The target is the ribosomal silencing factor RsfS from Eubacteriales, and the binder is a nanobody numbered sequentially along the chain shown.

Target sequence: MNEKELSKKITGALIDKKGVDIVEIHVGSLTTLADYFILATGTSDRHMQTLADSVEEKMDEVGIAPRNNEERKNTSWILLDYGDVVVNIFDEDSRKLYNLERLWADGDIVRIEELIKEHDN

Starting binder sequence: QVQLQESGGGLVQAGGSLRLSCAASGYTGSFAIMGWYRQAPGKEREFVAAILDSGHTGYADSVKGRFTISRDNAKNTVYLQMNSLKPEDTAVYYCAAISWRGSVNVYWGQGTQVTVSS

In silico complex, binder last:
């Protein structure tokens, strides 16, 4: 499964659980950390966990576990590292503070409206 | 124990320049992101600039073209060159270093005051 297919499956999982302000950023030309960063906002600690669980469930269907061996103690920023794709789930305040969209502004940014069209494909 | 120490703050006239430095100690390896944030009295802390270990940078719109972020990975040190300073740049400036081995870890400095007088 290539990085575009991974990103589509992950963004679909976030859309299915109503993630807020879902953004995909193609960062492969900017960093060696990943090819895609996916950003999403949860409206509560529980919603953030639901978003993260949805992603993990969908990725388990294709036999892919996140590389990071995490305990989700950080209730403001959950990171799921799938190698070529890194998922970042924030609360509202952390989304604004860390502002990864500005850091990655030179990347190719795809917003939720276009991701929904791709999810329906 | 990771510790961040900012330096270079102070009082400066509008139109002037300052250079902030932030050295990280107690960490083996390179941080994925190092950056600068600021908090003015009565406001929330806000993003100013960040730089990746690859050297790629991002800036808030309010400082783009006036501020330049850089880093020295060998020293785990990040710098902020602030030119054409305005009174609205007055704030406590905080350094942050971000790693995501395992989980996200964000380390903050204690802050350095920058005051720009008109």
């Amino acid at each position: 499964m290539n990085e575009k297919e991974l990103s589509k499956k992950i963004t679909g999982a976030l859309i299915d659980k109503k993630g807020v302000d879902i953004v995909e950023i193609h960062v492969g030309s900017l960093t060696t950390l990943a090819d895609y960063f996916i950003l999403a906002t949860g409206t509560s600690d529980r919603h953030m966990q639901t978003l993260a669980d949805s992603v993990e469930e969908k990725m388990d269907e294709v036999g892919i576990a996140p590389r990071n061996n995490e305990e989700r103690k950080n209730t403001s920023w959950i990171l799921l590292d799938y190698g070529d794709v890194v998922v970042n789930i924030f609360d509202e305040d952390s989304r604004k503070l860390y502002n990864l969209e500005r850091l990655w502004a030179d990347g190719d940014i795809v917003r939720i409206e276009e991701l929904i069209k791709e999810h329906d494909n | 124990q990771v510790q961040l120490q900012e330096s270079g703050g102070g009082l400066v006239q509008a139109g002037g320049s300052l250079r902030l430095s932030c050295a990280a100690s107690g960490y083996t390896g390179s941080f994925a992101i190092m950056g600068w944030y600021r908090q003015a009295p009565g406001k929330e802390r806000e993003f100013v600039a960040a730089i990746l270990d690859s050297g790629h940078t991002g800036y808030a719109d309010s400082v783009k073209g006036r501020f330049t972020i850089s880093r020295d990975n060998a020293k785990n040190t990040v710098y902020l060159q602030m030119n054409s300073l305005k009174p609205e740049d007055t704030a406590v400036y905080y350094c942050a270093a971000i790693s995501w081995r395992g989980s996200v870890n964000v380390y903050w400095g204690q802050g350095t005051q920058v005051t720009v007088s008109s």

All structures and all binding outcomes described here are computed by a model; none is a laboratory measurement.

The first mutant carries two mutations, I to V at position 33 in CDR1 and G to N at position 58 in CDR2. In the parent, I33 rests against the target's L103, while G58 only grazes R102 and L103. The model says that the pair weakens the predicted interface with the target. V33 keeps just a light touch on L103 and W104. N58 gains side-chain hydrogen bonds to the backbone of R102 and L103, but the binder's H56 loses its own bond to the L103 backbone and L52 loses its contact with L103. Valine's smaller side chain may contribute, though the two mutations are not separated. The parent is retained.

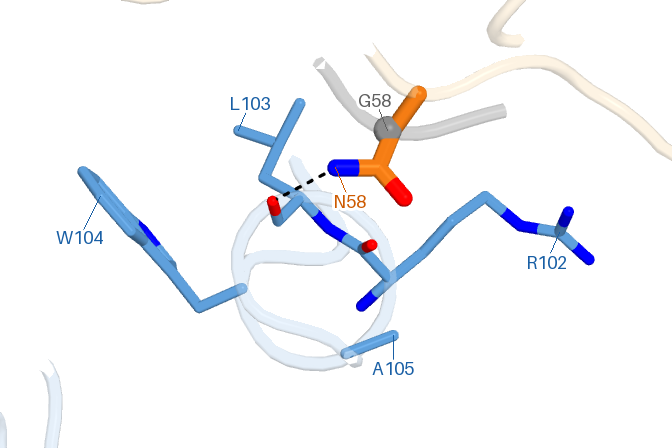
Close-up of G to N at position 58, with the old side chain in gray, the new one in orange and the target's R102, L103, W104 and A105 in blue. The close-ups each come from a single predicted structure, whose polar contacts are dashed; the description keeps to bonds found in a majority of the models.

A single change is then made to the binder: L to K at position 52, in CDR2, where the leucine lies against the target's L103 and W104. The predicted outcome for binding is a steep decline. K52 still reaches both residues, but H56 loses its contact with the target's D106. A likely reason is that a charged lysine is a poor match for a largely nonpolar patch that suits leucine. The parent stays as it was.

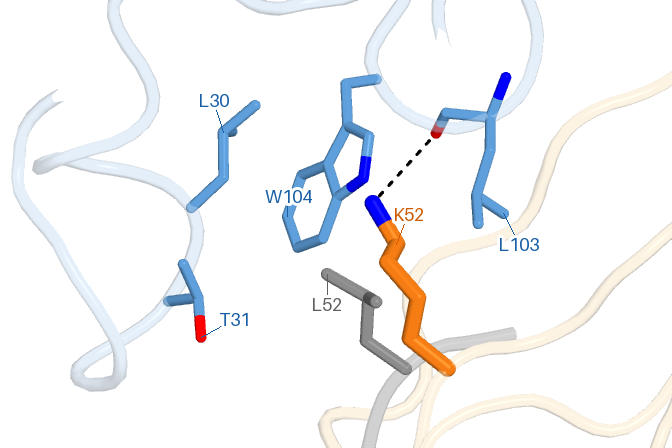
Close-up of L to K at position 52, with the target's L30, T31, L103 and W104.

The next mutation is I to S at position 98, in CDR3. The isoleucine sits against two aromatic residues of the target, W77 and Y98. Carrying the serine, the binder is, in relation to the parent, predicted to be severely impaired in binding. S98 makes no lasting contact with the target. The neighboring R101 picks up a salt bridge with D81 and a side-chain hydrogen bond to the backbone of L33, while also coming near the like-charged R67. These polar gains do not appear to compensate for the lost nonpolar contact, since serine is both smaller and more polar. The mutation is dropped.

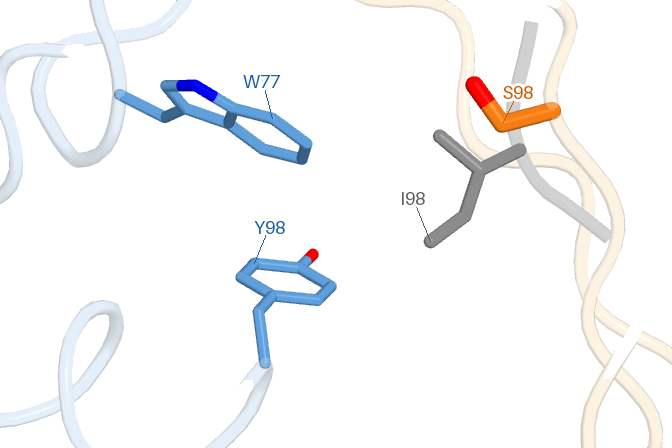
Close-up of I to S at position 98, with the target's W77 and Y98.

Two CDR3 mutations follow together: S to T at position 99 and V to L at position 104. S99 has no lasting contact with the target; V104 lies against W77 and L79. So, the double mutant versus the parent: the mutant is predicted to bind tighter. T99 still has no lasting contact. L104 keeps W77 and L79, and its backbone now hydrogen-bonds to E70. Nearby, W100 reaches D81 and the G102 backbone bonds to the backbone of N69. Leucine's larger nonpolar side chain plausibly suits this patch, although the effect of T99 is not isolated. Both mutations are carried forward into a new parent.

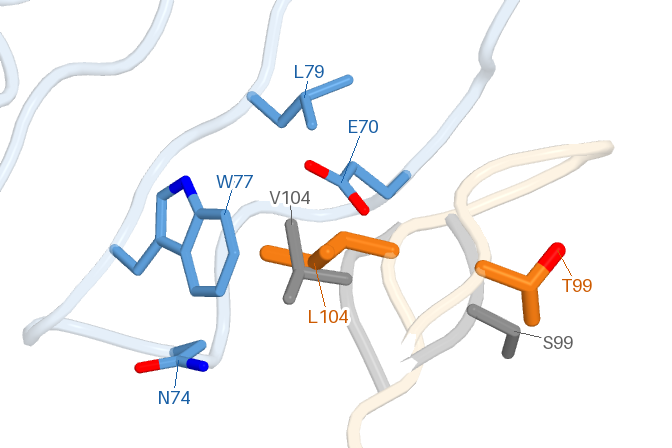
Close-up of V to L at position 104 and S to T at position 99, with the target's E70, N74, W77 and L79.

On this parent, T to A at position 57 in CDR2 is combined with L to P at position 104. T57 only brushes L103, whereas L104 holds W77 and L79 and bonds through its backbone to E70. Per the model, the pair probably impairs recognition of the target. A57 brushes L103 just as the threonine did. P104 keeps W77 and L79 but loses the bond to E70, and the G102 bond to N69 disappears as well, along with W100's contacts with L33 and D81. Proline's backbone is less able to hydrogen-bond than leucine's, which may account for part of the decline. Neither mutation is kept.

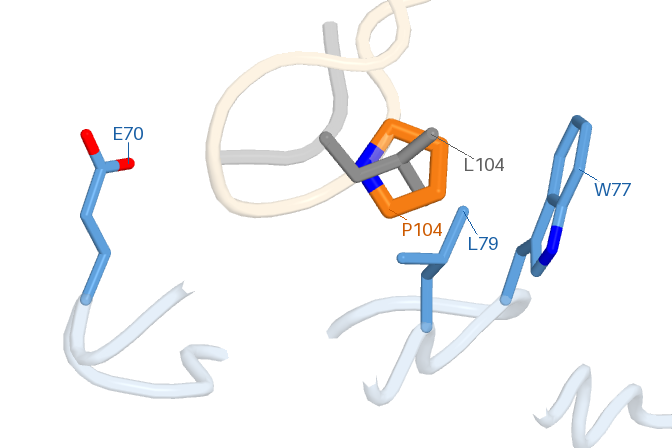
Close-up of L to P at position 104, with the target's E70, W77 and L79.

A triple mutant combines H to M at position 56 in CDR2 with W to R at position 100 and S to Q at position 103, both in CDR3. H56 touches L30 and D106 and bonds through its side chain to the L103 backbone; W100 lies among L33, F37, L79 and D81; S103 has only slight contact with N68 and E70. The model says that this combination greatly weakens the predicted interface with the target. The complex is not modelled reliably enough to read new contacts. Replacing an aromatic residue with a charged one among L33, F37 and L79 is a plausible contributor, but the three mutations cannot be told apart. The parent is unchanged.

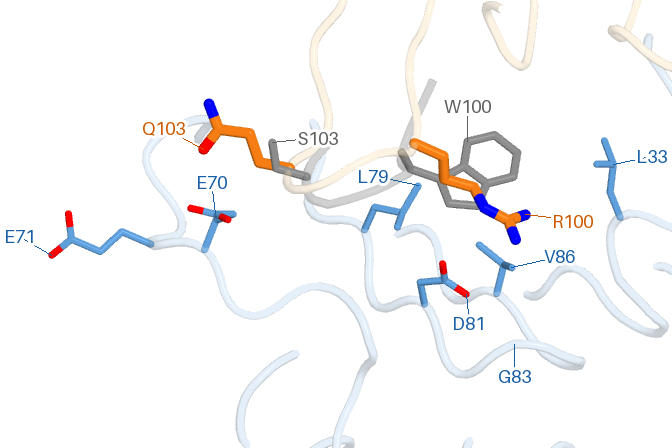
Close-up of W to R at position 100 and S to Q at position 103, with target residues including L33, E70, L79, D81 and V86.

Another change is made to the binder: G to N at position 58, this time with L to M at position 104. G58 again only grazes R102 and L103, and L104 has its contacts with W77, L79 and E70. The predicted outcome for binding is a large decline. N58 makes fuller contact with R102 and L103, but M104 has no lasting contact with the target at all. H56 also loses its bond to the L103 backbone. The loss of the whole leucine contact set is a reasonable suspect, although N58 arrives with it. Both mutations are discarded.

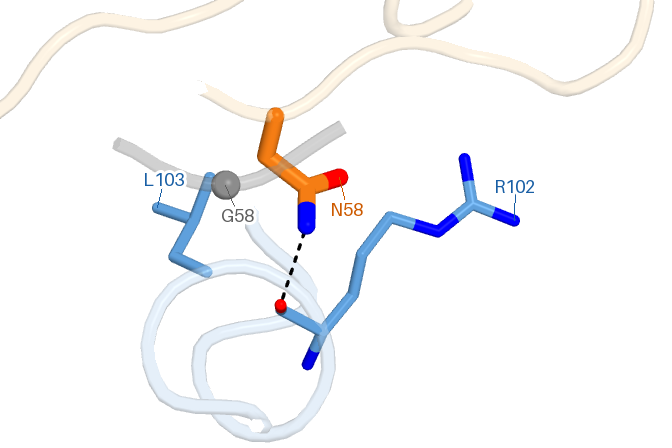
Close-up of G to N at position 58, with the target's R102 and L103.

Position 52 is now changed from L to I. As before, the leucine rests on the target's L103 and W104. Carrying isoleucine, the binder is, in relation to the parent, predicted to be improved in binding. I52 keeps both contacts and adds T31, while H56 gains contact with W104. Isoleucine is as nonpolar as leucine but differently branched, and that shape may fit this patch slightly more fully. The mutation is carried forward, so the parent now has T99, L104 and I52.

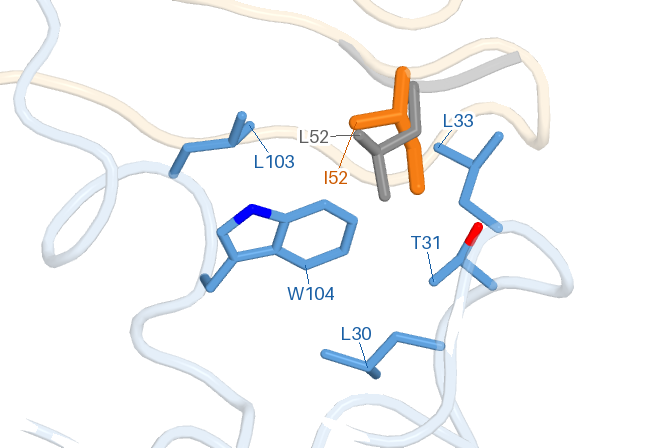
Close-up of L to I at position 52, with the target's L30, T31, L33, L103 and W104.

The next mutant isolates T to A at position 57, where the threonine has only a slight touch on L103. So, the A57 mutant versus the parent: the two are predicted to bind about the same. A57 retains the slight touch, and the binder's A50 loses its contact with L103. A side chain that contributes so little can plausibly be trimmed without much cost. This result also makes P104 the likelier source of the decline in the earlier pair, though that pair was built on a parent with L52. The parent stays as it was.

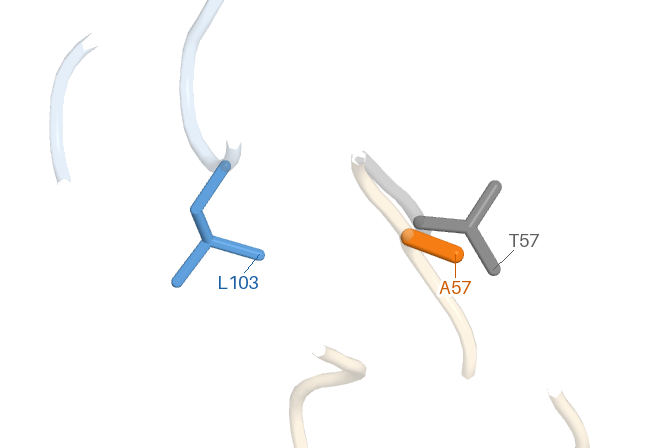
Close-up of T to A at position 57, with the target's L103.

At position 58, G is replaced by V alone. The glycine lies at the edge of R102 and L103 with minimal contact. Per the model, the mutation probably impairs recognition of the target, and by a wide margin. V58 makes fuller contact with both residues, while F47 loses N99 and A50 loses L103. The added contact would not predict this result; one inference is that a side chain here takes up room that the surrounding contacts need. Glycine is retained.

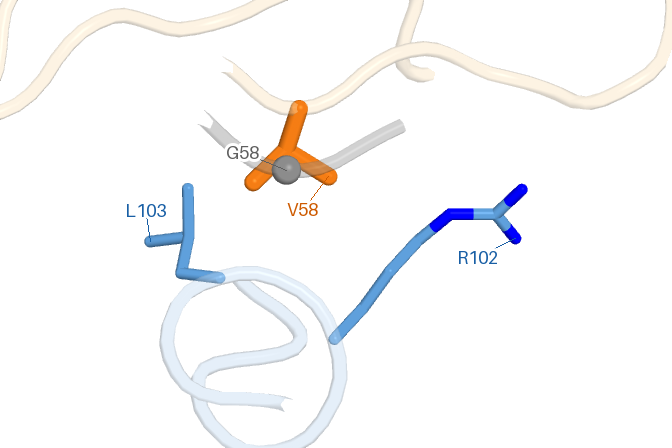
Close-up of G to V at position 58, with the target's R102 and L103.

Three mutations are then combined: T to D at position 57, G to S at position 58 and L to W at position 104. T57 and G58 have only slight contact around L103, and L104 holds W77, L79 and E70. The model says that the triple mutant greatly weakens the predicted interface with the target. D57 has no lasting contact, and S58 lies against L103. W104 covers N74, W77 and L79 but loses the backbone bond to E70; elsewhere, I98 loses Y98 and W100 loses L33. Tryptophan may be too large for the space that leucine fills, but the three mutations are not resolved. None is kept.

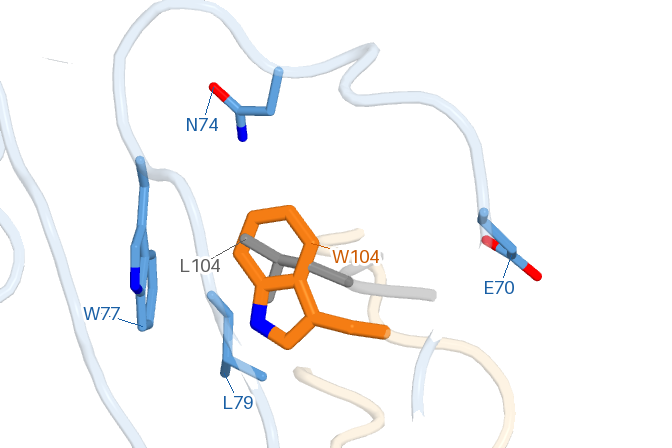
Close-up of L to W at position 104, with the target's E70, N74, W77 and L79.

A further change is made to the binder: D to A at position 53, S to G at position 103 and L to P at position 104. D53 has slight contact with T31 and L33, S103 with N68, N69 and E70, and L104 has its established set. The predicted outcome for binding is a decline. A53 has no lasting contact and G103 only a slight one. P104 again keeps W77 and L79 without the bond to E70. R101 gains a salt bridge with D81, but S54 loses its side-chain bond to the L30 backbone and I52 loses T31. Proline's weaker capacity for backbone hydrogen bonding is again a possible factor, with the other two mutations unresolved. The parent remains.

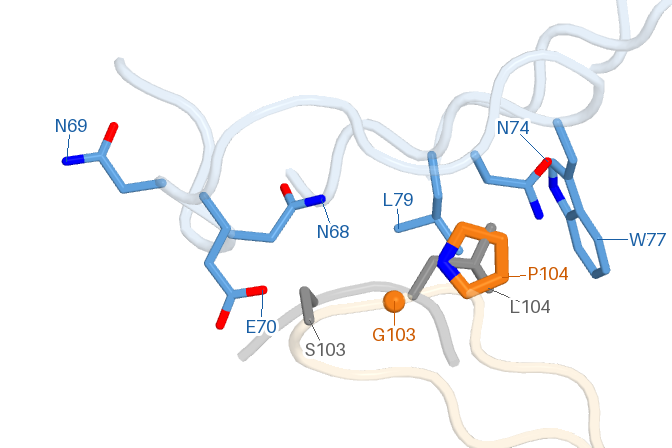
Close-up of L to P at position 104 and S to G at position 103, with target residues including N68, N69, E70, W77 and L79.

Position 52 is next changed from I to R. The isoleucine touches T31, L103 and W104. Carrying arginine, the binder is, in relation to the parent, predicted to be impaired in binding. R52 keeps W104 and forms a salt bridge with D106, but gives up T31 and L103. H56 loses L30 and its bond to the L103 backbone, and S54 loses its bond to L30. As with lysine, a charged side chain seems to suit this nonpolar patch poorly, even with an acidic partner in reach. Isoleucine is retained.

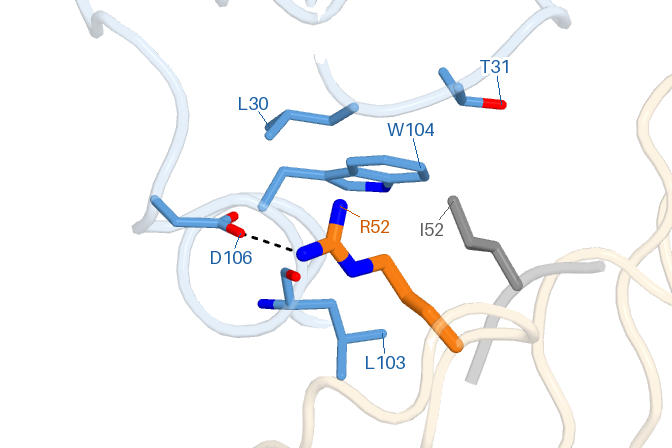
Close-up of I to R at position 52, with the target's L30, T31, L103, W104 and D106.

The next mutation is G to D at position 58, beside the target's positively charged R102, which the glycine only grazes along with L103. So, the D58 mutant versus the parent: the mutant is predicted to bind much weaker. D58 does form a salt bridge with R102 and touches L103, and the Y59 backbone bonds to R102. Against this, R45 loses L97 and F47 loses N99. The favorable charge pairing does not explain the decline; as with valine, the space taken by any side chain may be the difficulty. The mutation is dropped.

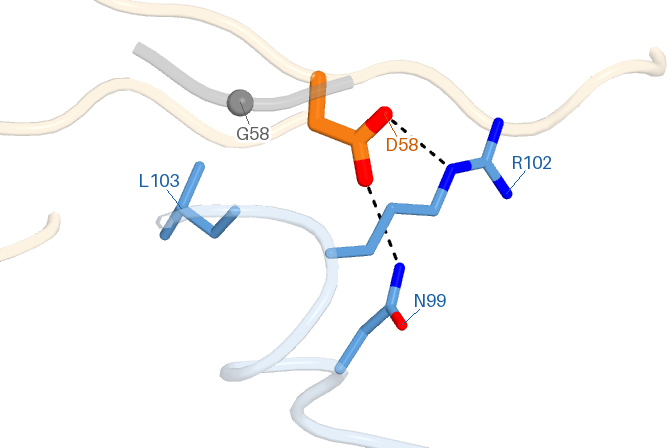
Close-up of G to D at position 58, with the target's N99, R102 and L103.

A triple mutant then brings A to L at position 32 in CDR1, I to V at position 52 and T to A at position 57. A32 lies against L33, I52 against T31, L103 and W104, and T57 barely meets L103. Per the model, the combination probably enhances recognition of the target. L32 stays on L33, V52 keeps L103 and W104 but not T31, and A57 is as lightly placed as the threonine. S54 loses its bond to the L30 backbone. Because A57 alone makes little difference, the gain more likely involves L32, V52 or both; a larger nonpolar side chain facing L33 is one plausible source. All three mutations are carried forward.

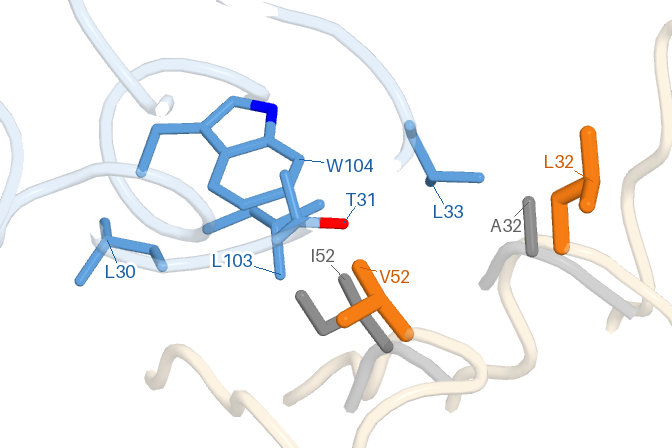
Close-up of I to V at position 52 and A to L at position 32, with the target's L30, T31, L33, L103 and W104.

At position 59, in CDR2, Y is changed to L. The tyrosine's listed contact is a hydrogen bond from its backbone to R102. The model says that this mutation leaves the predicted interface with the target essentially intact. L59 has only slight contact with R102, and the hydrogen bond is gone. Since the tyrosine side chain itself had no listed contact, its replacement plausibly matters little. The parent keeps tyrosine.

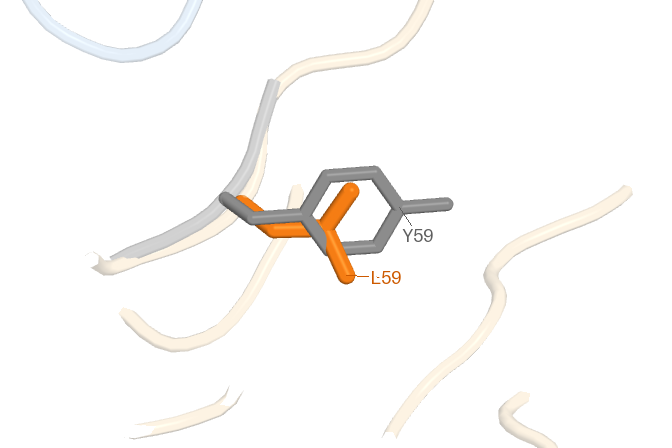
Close-up of Y to L at position 59, with no target residue close enough to be drawn.

Three changes are made to the binder together: H to M at position 56, G to W at position 58 and L to I at position 104. H56 touches L30, W104 and D106 and bonds to the L103 backbone; G58 grazes R102 and L103; L104 holds W77, L79 and E70. The predicted outcome for binding is a large decline. No reliable arrangement emerges, so the new contacts cannot be read. Tryptophan's bulk in place of glycine is a plausible problem, but the contributions remain entangled. The parent is unchanged.

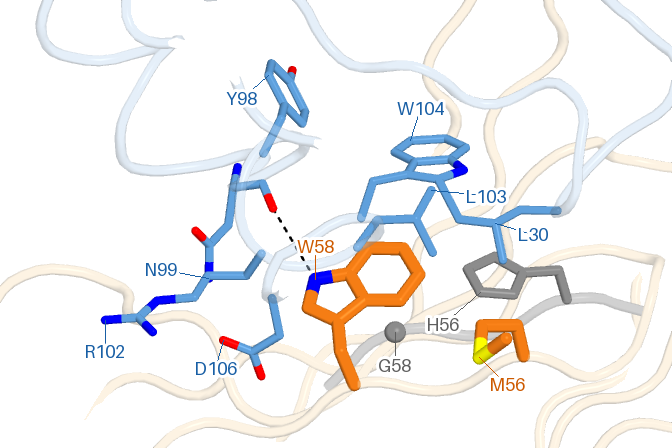
Close-up of H to M at position 56 and G to W at position 58, with target residues including L30, R102, L103, W104 and D106.

Position 58 is changed once more, from G to F, with the glycine still only grazing R102 and L103. Carrying phenylalanine, the binder is, in relation to the parent, predicted to be severely impaired in binding. F58 lies against L103 and W104, but H56 loses both its bond to the L103 backbone and its contact with W104, and Y37 loses Y98. The large aromatic side chain plausibly crowds its neighbors. Glycine stays.

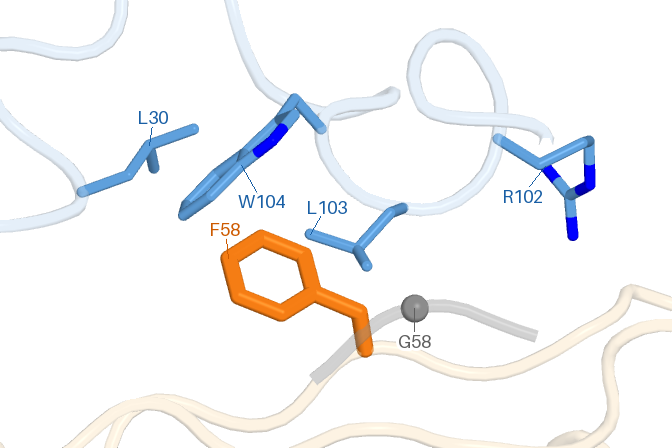
Close-up of G to F at position 58, with the target's L30, R102, L103 and W104.

The best design overall is therefore the parent with L32, V52, A57, T99 and L104, predicted to bind far better than the starting binder.

Final binder sequence: QVQLQESGGGLVQAGGSLRLSCAASGYTGSFLIMGWYRQAPGKEREFVAAIVDSGHAGYADSVKGRFTISRDNAKNTVYLQMNSLKPEDTAVYYCAAITWRGSLNVYWGQGTQVTVSS

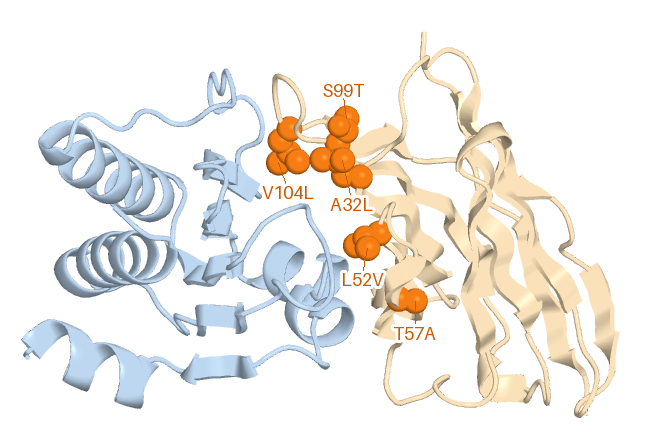
The whole final complex, with the target in pale blue, the binder in pale orange and the side chains that differ from the start as orange spheres.

Taken together, the predictions favor a binder that meets RsfS with nonpolar side chains at a few central positions. Position 52 faces L103 and W104 and favors a branched nonpolar residue: isoleucine improves on leucine, valine appears in the best design, and lysine and arginine both fare worse. Position 98 needs a nonpolar side chain against W77 and Y98, as the serine mutant indicates. W100 fills the area around L33, F37 and L79; its only replacement, arginine, fails in company, so its importance is likely but not isolated.

At position 104, leucine combines contact with W77 and L79 and a backbone bond to E70. Proline, methionine, tryptophan and isoleucine all appear in weaker mutants, but always beside other mutations. H56 bridges L30, W104, D106 and the L103 backbone, and is best kept, although methionine there was also tested only in combinations.

Position 58 gives the most consistent warning. Valine, aspartate and phenylalanine each cause a large predicted loss on their own, and asparagine, serine and tryptophan occur only in weaker combinations. Glycine is favored even though larger residues touch more of the target, so added contact, or even a salt bridge with R102, is not a reliable sign of improvement. Positions 57 and 59 are more forgiving: alanine and leucine, respectively, change little there. Leucine at 32 and threonine at 99 belong to successful combinations, but their separate value is unknown.

Around this core, Y37, R45 and W108 meet the target's L97, with Y37 and W108 also reaching Y98. V106 touches W77 and Y98, F47 touches N99 and R102, and D61 forms a salt bridge with R102. None of these was varied, so keeping them is the cautious choice rather than a tested rule. What the predictions advise against is charge at position 52, polarity at position 98 and any side chain at position 58.